Antibody substitutions against CowN

The target was the N(2)-fixation sustaining protein CowN from Azorhizobium caulinodans.

Target sequence: MRASPTPWLSRAEPYCQRESPMNLLTTTPAGDRYVTFNGIDFEGNMARVLAHLRRYIDDPRTGNAFWDRFKARLAAAESGGNAFQDKLLLLHSHVYYMGDLFEDQEDEAALADLRKLEEECF

Starting antibody Fv, numbered sequentially along each chain: VH: QVQLVESGGGVVQPGRSLRLSCAASGFTFSKNKMHWVRQAPGKGLEWVAVIWGSGSLKYSVDSVKGRFTISRDNSKNTLFLQMNSLRAEDTAVYYCAKGSSGGENPNAIDVWGQGTTVTVSS VL: QSVLTQPPSVSAAPGQKVTISCSGSSSSLGFSSFSWYQQLPGTAPKLLIYDDGSRPSGIPDRFSGSKSGTSTTLGITGLQTGDEADYYCGTFDFILKAIVFGGGTKLTVL

This is the structural model for those sequences.
């Protein structure tokens, strides 16, 4: 029996699944902002890191097939019914690779925002 | 040429602490991920921890979380492993190791030191 | 139990070819690039193969590596007695947030 759609959902995301399920999605009274958990701005942390990442992976000179697959999955997550959860899990599986990309580009601000995302949301 | 020299190993009782150091030379230390990998007597390799070049991002194996802390001092080209609450199963040779630079090979560990021995016994 | 599974030993005569298998999972070798390490008796490990089968400077082309699905294979041709060593596969597992190694394979050259 496959209890989850992917191995990383069944095991690697206990912190996010434990803290993010139903409670995060049910408390947004006024539009596009997700409710923070324990004072953590999940949406803001994700948005800042994605903005940094987009600068590199949308540039044909620094993009590649690996990041093209990421972008396709990001688009699917954003159009789906569980966009927040799917985007969070997508970013979580790529932290190691984003760390290398941002360090290779010597982008200190991107690395700082990535660390904050890792420490607070993963 | 790249050189990594570990120090700080020794024999200690369970529950005590040790701090390992690794003196690095022959490469731009601040631009490279650094690792600790250990090998218990007669056993295989076990990865312990990684720290990115700026120190902004870190991972460690679950068995040492909360007990071991990887850190670096880029002004002294030195990598550290603070080991607290030591247990018998932490007995091993501890290798300092350099990750590759550049974004295409995020998990390769390309240069290894000679190792320093930690023995935890009563 | 190692996260990556390798046979505990292999053997072959000088001049022959040997392969060493390494099996992982979708979150490890199914996602991340592989590496292979050689550990000669009494020495530290050395990087042998990485990425898509690339070799560091100084590693002869009789060492090769490939990946298929969630598995990687190290190939060694023209075996020499100096190849007698332990060999480890390695990768990053994004579920564990860790570099993971196989249990190691002892190569004996008879």
């Amino acid at each position: 029996m496959r209890a989850s759609p992917t191995p990383w959902l069944s095991r690697a995301e206990p912190y996010c699944q434990r803290e993010s399920p139903m409670n995060l999605l049910t408390t947004t009274p006024a539009g596009d902002r997700y409710v923070t958990f324990n004072g953590i701005d999940f949406e803001g942390n994700m948005a800042r890191v994605l903005a940094h990442l987009r600068r590199y992976i949308d540039d044909p000179r620094t993009g590649n097939a690996f990041w093209d697959r990421f972008k396709a999955r990001l688009a699917a997550a954003e159009s789906g019914g569980n966009a927040f959860q799917d985007k969070l899990l997508l970013l979580h599986s790529h932290v190691y690779y984003m760390g290398d990309l941002f360090e290779d580009q010597e982008d200190e601000a991107a690395l700082a925002d990535l660390r904050k995302l890792e420490e607070e949301c993963f | 040429q790249v050189q990594l020299v570990e120090s700080g190993g020794g024999v200690v009782q369970p529950g005590r602490s040790l701090r390992l150091s690794c003196a690095a030379s022959g490469f731009t230390f601040s631009k490279n991920k650094m690792h600790w990998v250990r090998q218990a007597p007669g056993k295989g390799l076990e990865w312990v921890a990684v720290i990115w070049g700026s120190g902004s991002l870190k991972y460690s194996v679950d068995s040492v979380k909360g007990r071991f802390t990887i850190s670096r001092d880029n002004s002294k080209n030195t990598l550290f492993l603070q080991m607290n609450s030591l247990r018998a199963e932490d007995t091993a040779v501890y290798y300092c190791a350099k990750g590759s630079s550049g974004g295409e090979n995020p998990n390769a560990i390309d240069v290894w030191g000679q190792g320093t021995t930690v023995t935890v016994s009563s | 139990q190692s996260v990556l599974t390798q046979p505990p030993s292999v053997s072959a005569a000088p001049g022959q070819k040997v392969t060493i298998s390494c099996s992982g999972s979708s979150s490890s070798l199914g996602f991340s690039s592989f590496s292979w390490y050689q550990q000669l008796p009494g020495t530290a490990p050395k990087l042998l193969i990485y990425d898509d089968g690339s070799r560091p400077s100084g590693i002869p082309d009789r060492f090769s590596g490939s990946k298929s699905g969630t598995s990687t294979t190290l190939g060694i041709t023209g075996l020499q007695t100096g190849d007698e060593a332990d060999y480890y596969c390695g990768t990053f597992d994004f579920i564990l947030k860790a570099i993971v190694f196989g249990g190691g394979t002892k190569l004996t050259v008879l």

All structures and binding outcomes here were predictions, with no affinity measurements behind them.

The first variant, heavy-chain N107P, was expected to make no real difference. Asn107 had only grazed target Tyr96, and proline found no lasting partner, so little seemed to be at stake. The starting design remained the reference.

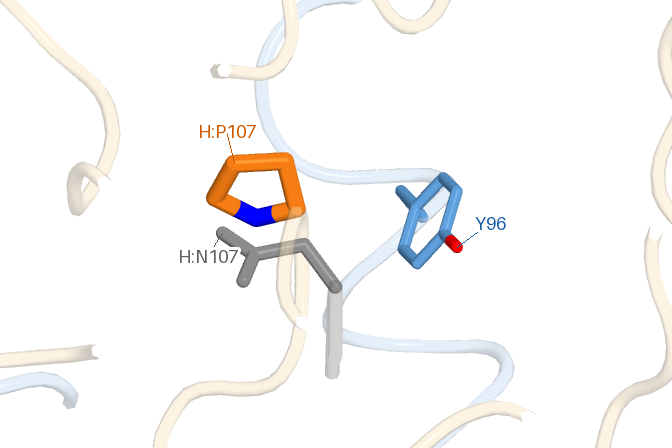
Heavy-chain N107P is shown near target Tyr96, with the old side chain gray, the new one orange and the target blue. Here and below, any dashes link polar atoms that lie close in one sampled model; the text goes by what most predictions agree on, which may be fewer bonds.

Light-chain F94M was expected to help slightly and became the reference. Methionine lay against target Ser93 just as phenylalanine had. Elsewhere, heavy-chain Val50 gained contact with target Tyr96, and heavy-chain Tyr59 with target Val95, so the benefit may have been indirect.

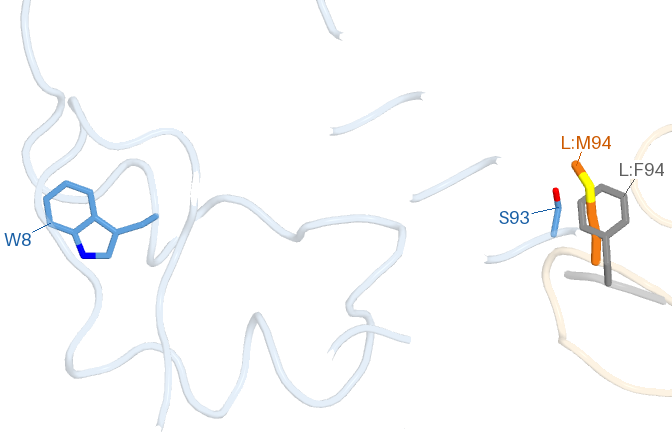
Light-chain F94M is shown with target Trp8 and Ser93.

Heavy-chain K33M+W52F+G103S was expected to hurt. Target Asp100 lost both its salt bridge to Lys33 and its hydrogen bond to Trp52, leaving a carboxylate against nonpolar side chains. That plausibly outweighed the new hydrogen bonds from Ser103 to target Asn64 and Trp67, although the pose also shifted and no substitution was isolated.

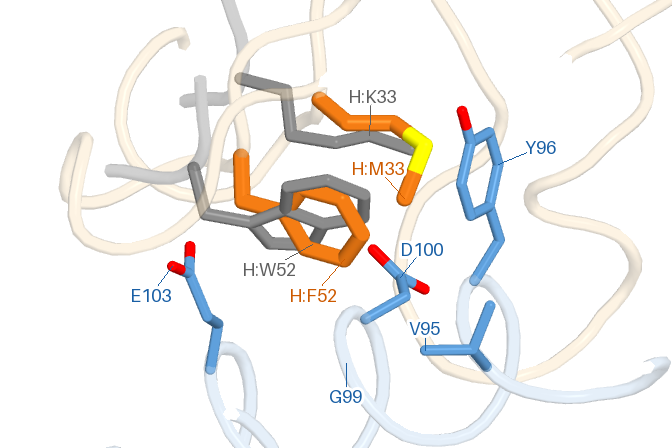
Heavy-chain K33M+W52F is shown with target Tyr96, Asp100 and Glu103.

Heavy-chain G103S with light-chain F92W+M94F was expected to help a little, and all three were kept, undoing the earlier methionine. Ser103 only brushed target Asp100, while Trp92 and Phe94 preserved the contacts with target Tyr96 and Ser93, respectively. Target Tyr96 also gained packing from heavy-chain Lys33 and a hydrogen bond from the backbone of heavy-chain Pro106, but lost other contacts, leaving the cause unclear.

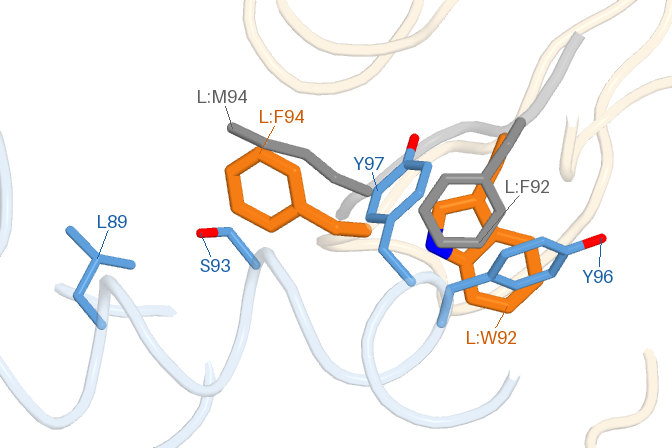
Light-chain F92W+M94F is shown with target Leu89, Ser93, Tyr96 and Tyr97.

Combining heavy-chain W52F with light-chain W92L+I99Y was expected to hurt slightly. Phenylalanine lacks tryptophan's ring NH, so the hydrogen bond to target Asp100 disappeared. Leu92 still met target Tyr96, and Tyr99 remained marginal. The antibody shifted and lost backbone hydrogen bonds to target Tyr96 and Glu103, which may have contributed.

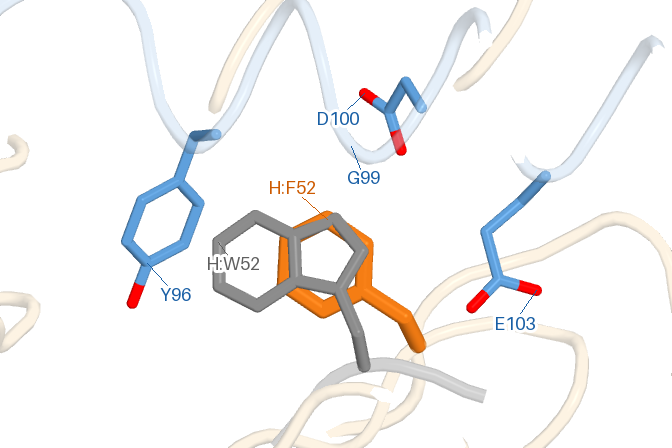
Heavy-chain W52F is shown with target Tyr96, Gly99, Asp100 and Glu103.

Heavy-chain P106G with light-chain F94M+K97L was expected neither to help nor to hurt. Glycine gave up proline's packing against target Tyr96 and Tyr97, and leucine could not keep lysine's salt bridge to target Glu118. New contacts, including one between Met94 and target Tyr15, may have compensated.

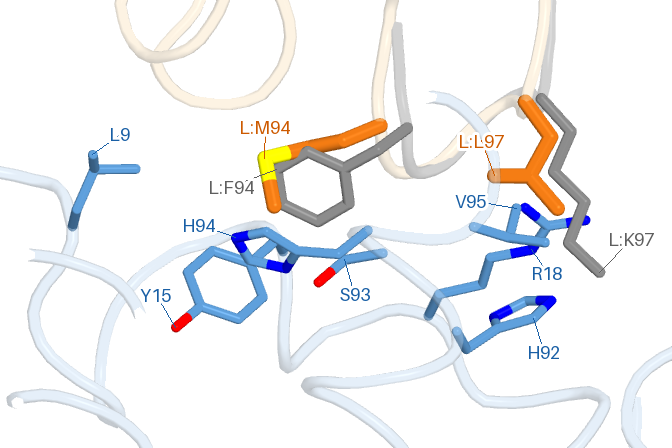
Light-chain F94M+K97L is shown near target Tyr15, His92 and Ser93, with the old binder overlaid on the new pose.

Little change was expected from light-chain F31Y. The ring kept target Ser93 and His94 as neighbours but exchanged target Tyr97 for Pro5 and Arg73, apparently an even trade.

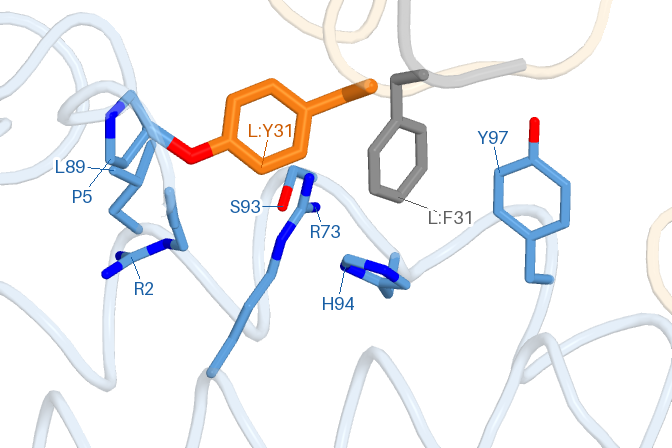
Light-chain F31Y is shown with target Pro5, Arg73, Ser93, His94 and Tyr97.

Heavy-chain K33M+P106A with light-chain I95S was expected to hurt. Methionine again removed the salt bridge to target Asp100, and alanine scarcely reached the two target tyrosines that proline had covered. Ile95 had been peripheral. Since an earlier variant had tolerated losing Pro106, the missing lysine charge was the likelier cause.

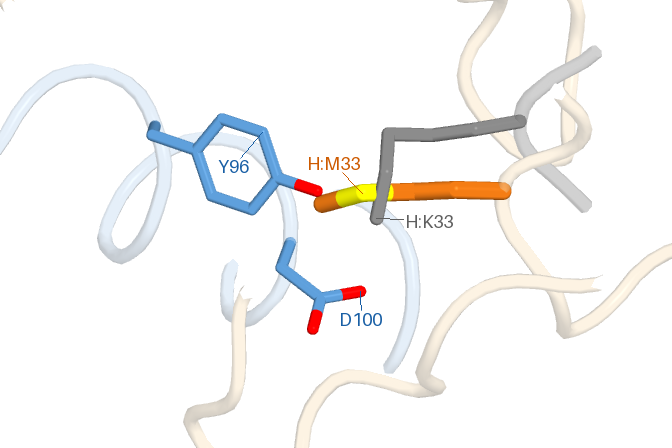
Heavy-chain K33M is shown with target Tyr96 and Asp100.

Light-chain D52N was expected to be neutral. Neither residue held a steady contact with the target, consistent with a charge that mattered little there.

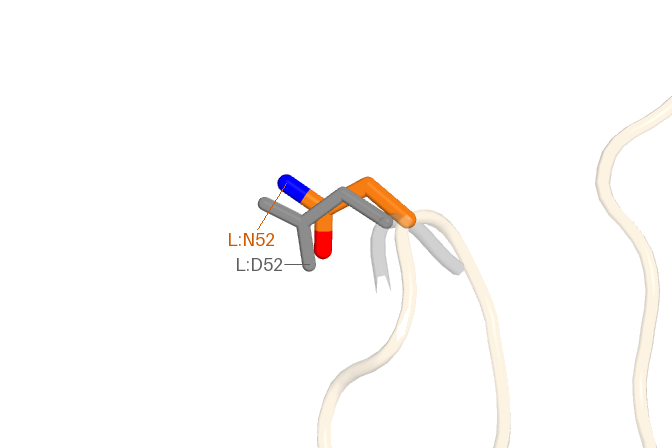
Light-chain D52N is shown with no target residue close enough to draw.

No net effect was expected from heavy-chain L57F+S103W with light-chain I99Q. Trp103 spread across a new target patch including Tyr56, Ile57, Trp67 and Leu101, Phe57 added target Arg115, and Gln99 stayed marginal. However, a hydrogen bond to target Asp100 and a salt bridge to target Glu106 were lost. Extra hydrophobic contact did not guarantee better predicted binding.

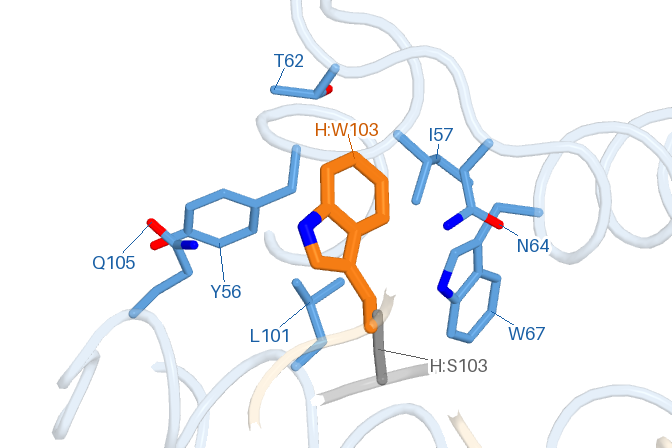
Heavy-chain S103W is shown with target Tyr56, Ile57, Asn64, Trp67 and Leu101.

Heavy-chain W52F+L57R+E104P was expected to help greatly and became the reference. Where Leu57 had merely rested against target Glu118, arginine formed a salt bridge and also lay along target Gly99 and Leu111. Its long, positively tipped side chain plausibly suited this acidic surface. Phe52 lost the hydrogen bond to target Asp100, while Pro104 made only glancing contacts but removed a negative charge. The pose shifted, and the credit belonged to the combination.

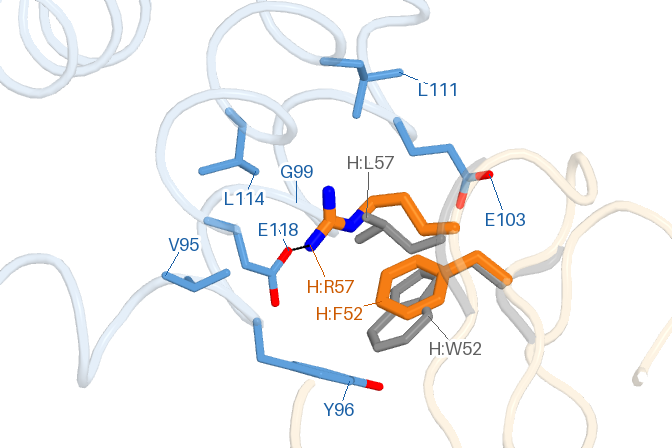
Heavy-chain W52F+L57R is shown near target Gly99, Glu103, Leu111 and Glu118, with the old binder overlaid on the new pose.

Heavy-chain S56R was expected to leave binding much the same. Serine's hydrogen bond to target Glu103 gave way to one from the backbone, and arginine paired with target Glu108. Salt bridges must repay the cost of displacing water, which may explain why this one added nothing.

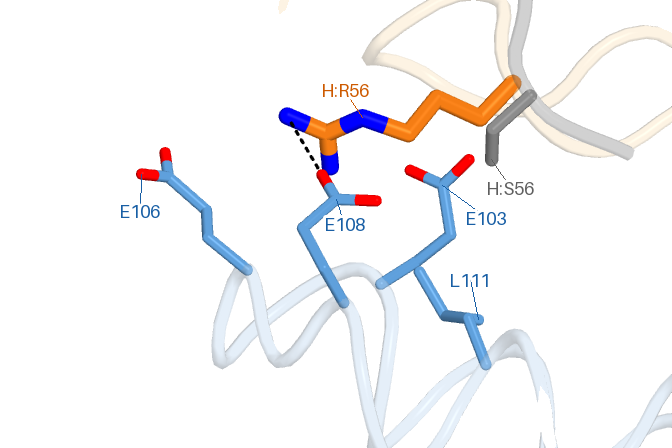
Heavy-chain S56R is shown with target Glu103, Glu106, Glu108 and Leu111.

Heavy-chain S56R+N107P with light-chain L29F was also expected to be neutral. Arg56 again paired with target Glu108. At two previously unengaged positions, Pro107 met target Tyr96 and Tyr97, and Phe29 made a backbone hydrogen bond to target Tyr15. Heavy-chain Asn105 and Pro106 each lost a tyrosine contact, perhaps cancelling those gains.

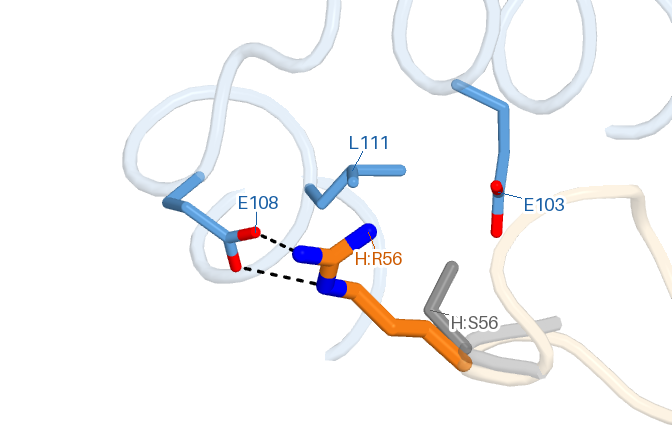
Heavy-chain S56R is shown with target Glu103, Glu108 and Leu111.

For heavy-chain F52Y, no appreciable change was expected. Tyrosine kept the ring's contacts, added target Gly99 and hydrogen-bonded to the backbone of target Tyr96. These contacts did not explain the lack of benefit.

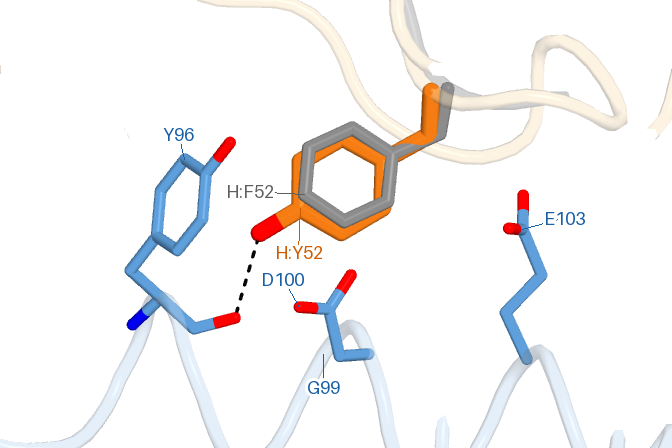
Heavy-chain F52Y is shown with target Tyr96, Gly99, Asp100 and Glu103.

Heavy-chain P104E with light-chain D52N+W92F was expected to match the reference. Glu104 settled against target Asn64, Asn52 stayed out of contact, and Phe92 covered target Tyr96 as tryptophan had. This suggested that neither heavy-chain Pro104 nor light-chain Trp92 was essential to the earlier gains.

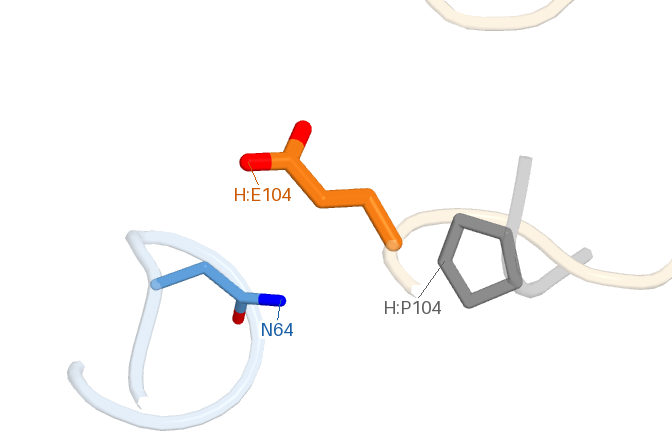
Heavy-chain P104E is shown near target Asn64, with the old binder overlaid on the new pose.

Light-chain S26T+G30L+F94Q was expected to have little effect. Thr26 and Leu30 hardly engaged the target, while Gln94 kept target His92 and Ser93 but let go of target Leu89. The salt bridge from heavy-chain Arg57 to target Glu118 also vanished, suggesting that this pairing was dispensable.

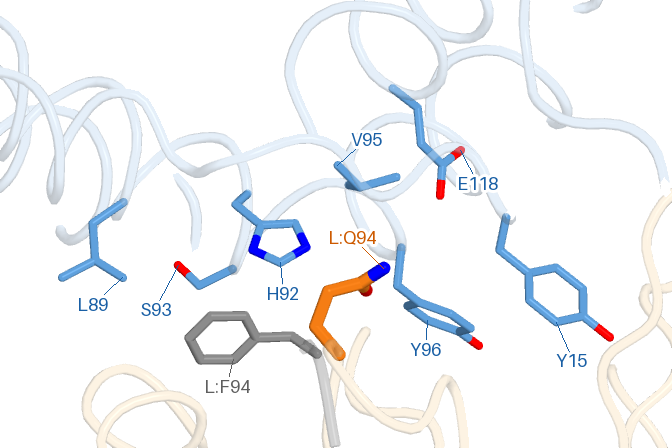
Light-chain F94Q is shown with target Leu89, His92 and Ser93.

Heavy-chain F52N was expected to help and became the reference. Phenylalanine had pressed against target Tyr96, Asp100 and Glu103, whereas asparagine only skimmed the two acids. As the pose shifted, heavy-chain Ser54 lost its hold on target Glu103, heavy-chain Arg57 gained contact there, and heavy-chain Pro104 reached target Phe66. A smaller polar residue may have sat more comfortably beside the carboxylates, though the contacts alone did not establish why.

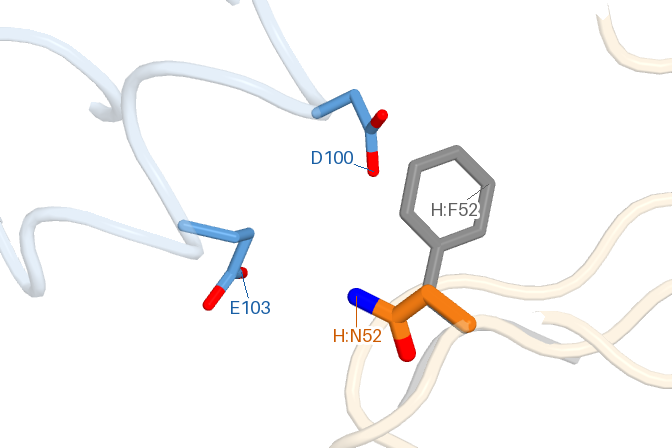
Heavy-chain F52N is shown near target Asp100 and Glu103, with the old binder overlaid on the new pose.

Heavy-chain Y59M+P104L+N105E was expected to hurt badly. Met59 kept target Tyr96 and added target Tyr97, but Leu104 met target Asn64 instead of Phe66. Glu105 traded asparagine's hydrogen bond to target Tyr97 for a salt bridge to target Arg69. The antibody took a different pose, so the combination probably disrupted the overall fit.

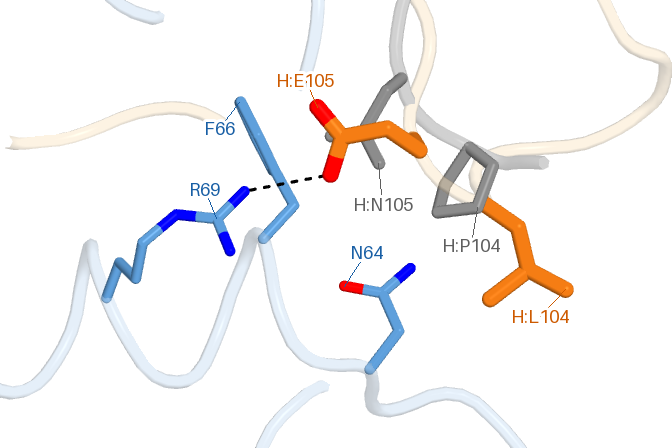
Heavy-chain P104L+N105E is shown near target Asn64, Phe66 and Arg69, with the old binder overlaid on the new pose.

The best design carried heavy-chain W52N+L57R+G103S+E104P and light-chain F92W. Together these were expected to help greatly relative to the start, and the interface was modelled with confidence.

Final sequence: VH: QVQLVESGGGVVQPGRSLRLSCAASGFTFSKNKMHWVRQAPGKGLEWVAVINGSGSRKYSVDSVKGRFTISRDNSKNTLFLQMNSLRAEDTAVYYCAKGSSGSPNPNAIDVWGQGTTVTVSS VL: QSVLTQPPSVSAAPGQKVTISCSGSSSSLGFSSFSWYQQLPGTAPKLLIYDDGSRPSGIPDRFSGSKSGTSTTLGITGLQTGDEADYYCGTWDFILKAIVFGGGTKLTVL

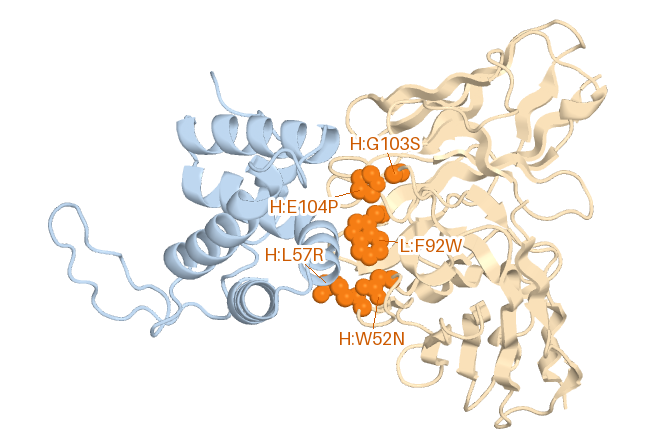
The final complex is shown with the target pale blue, the binder pale orange and side chains that differ from the start as orange spheres.

The predictions favored a binder that covered the target's helical tyrosines with rings and met the neighbouring acids with positive or polar groups. Heavy-chain Tyr59 and Pro106 and an aromatic at light-chain position 92 surrounded target Tyr96, while heavy-chain Asn105 hydrogen-bonded to target Tyr97. Light-chain Phe31 and Phe94 covered target Leu89 and Ser93, with some tolerance for replacement.

Along the acidic stretch, the predictions favored heavy-chain Lys33 opposite target Asp100, heavy-chain Ser56 and a long, basic Arg57 beside target Glu103, and a small polar residue at heavy-chain position 52. Light-chain Lys97 paired with target Glu118 but appeared less critical. They disfavored combinations that removed the heavy-chain Lys33 charge or replaced heavy-chain Tyr59, Pro104 and Asn105 together, and gave no reward for extra bulk or salt bridges at the edge of the site.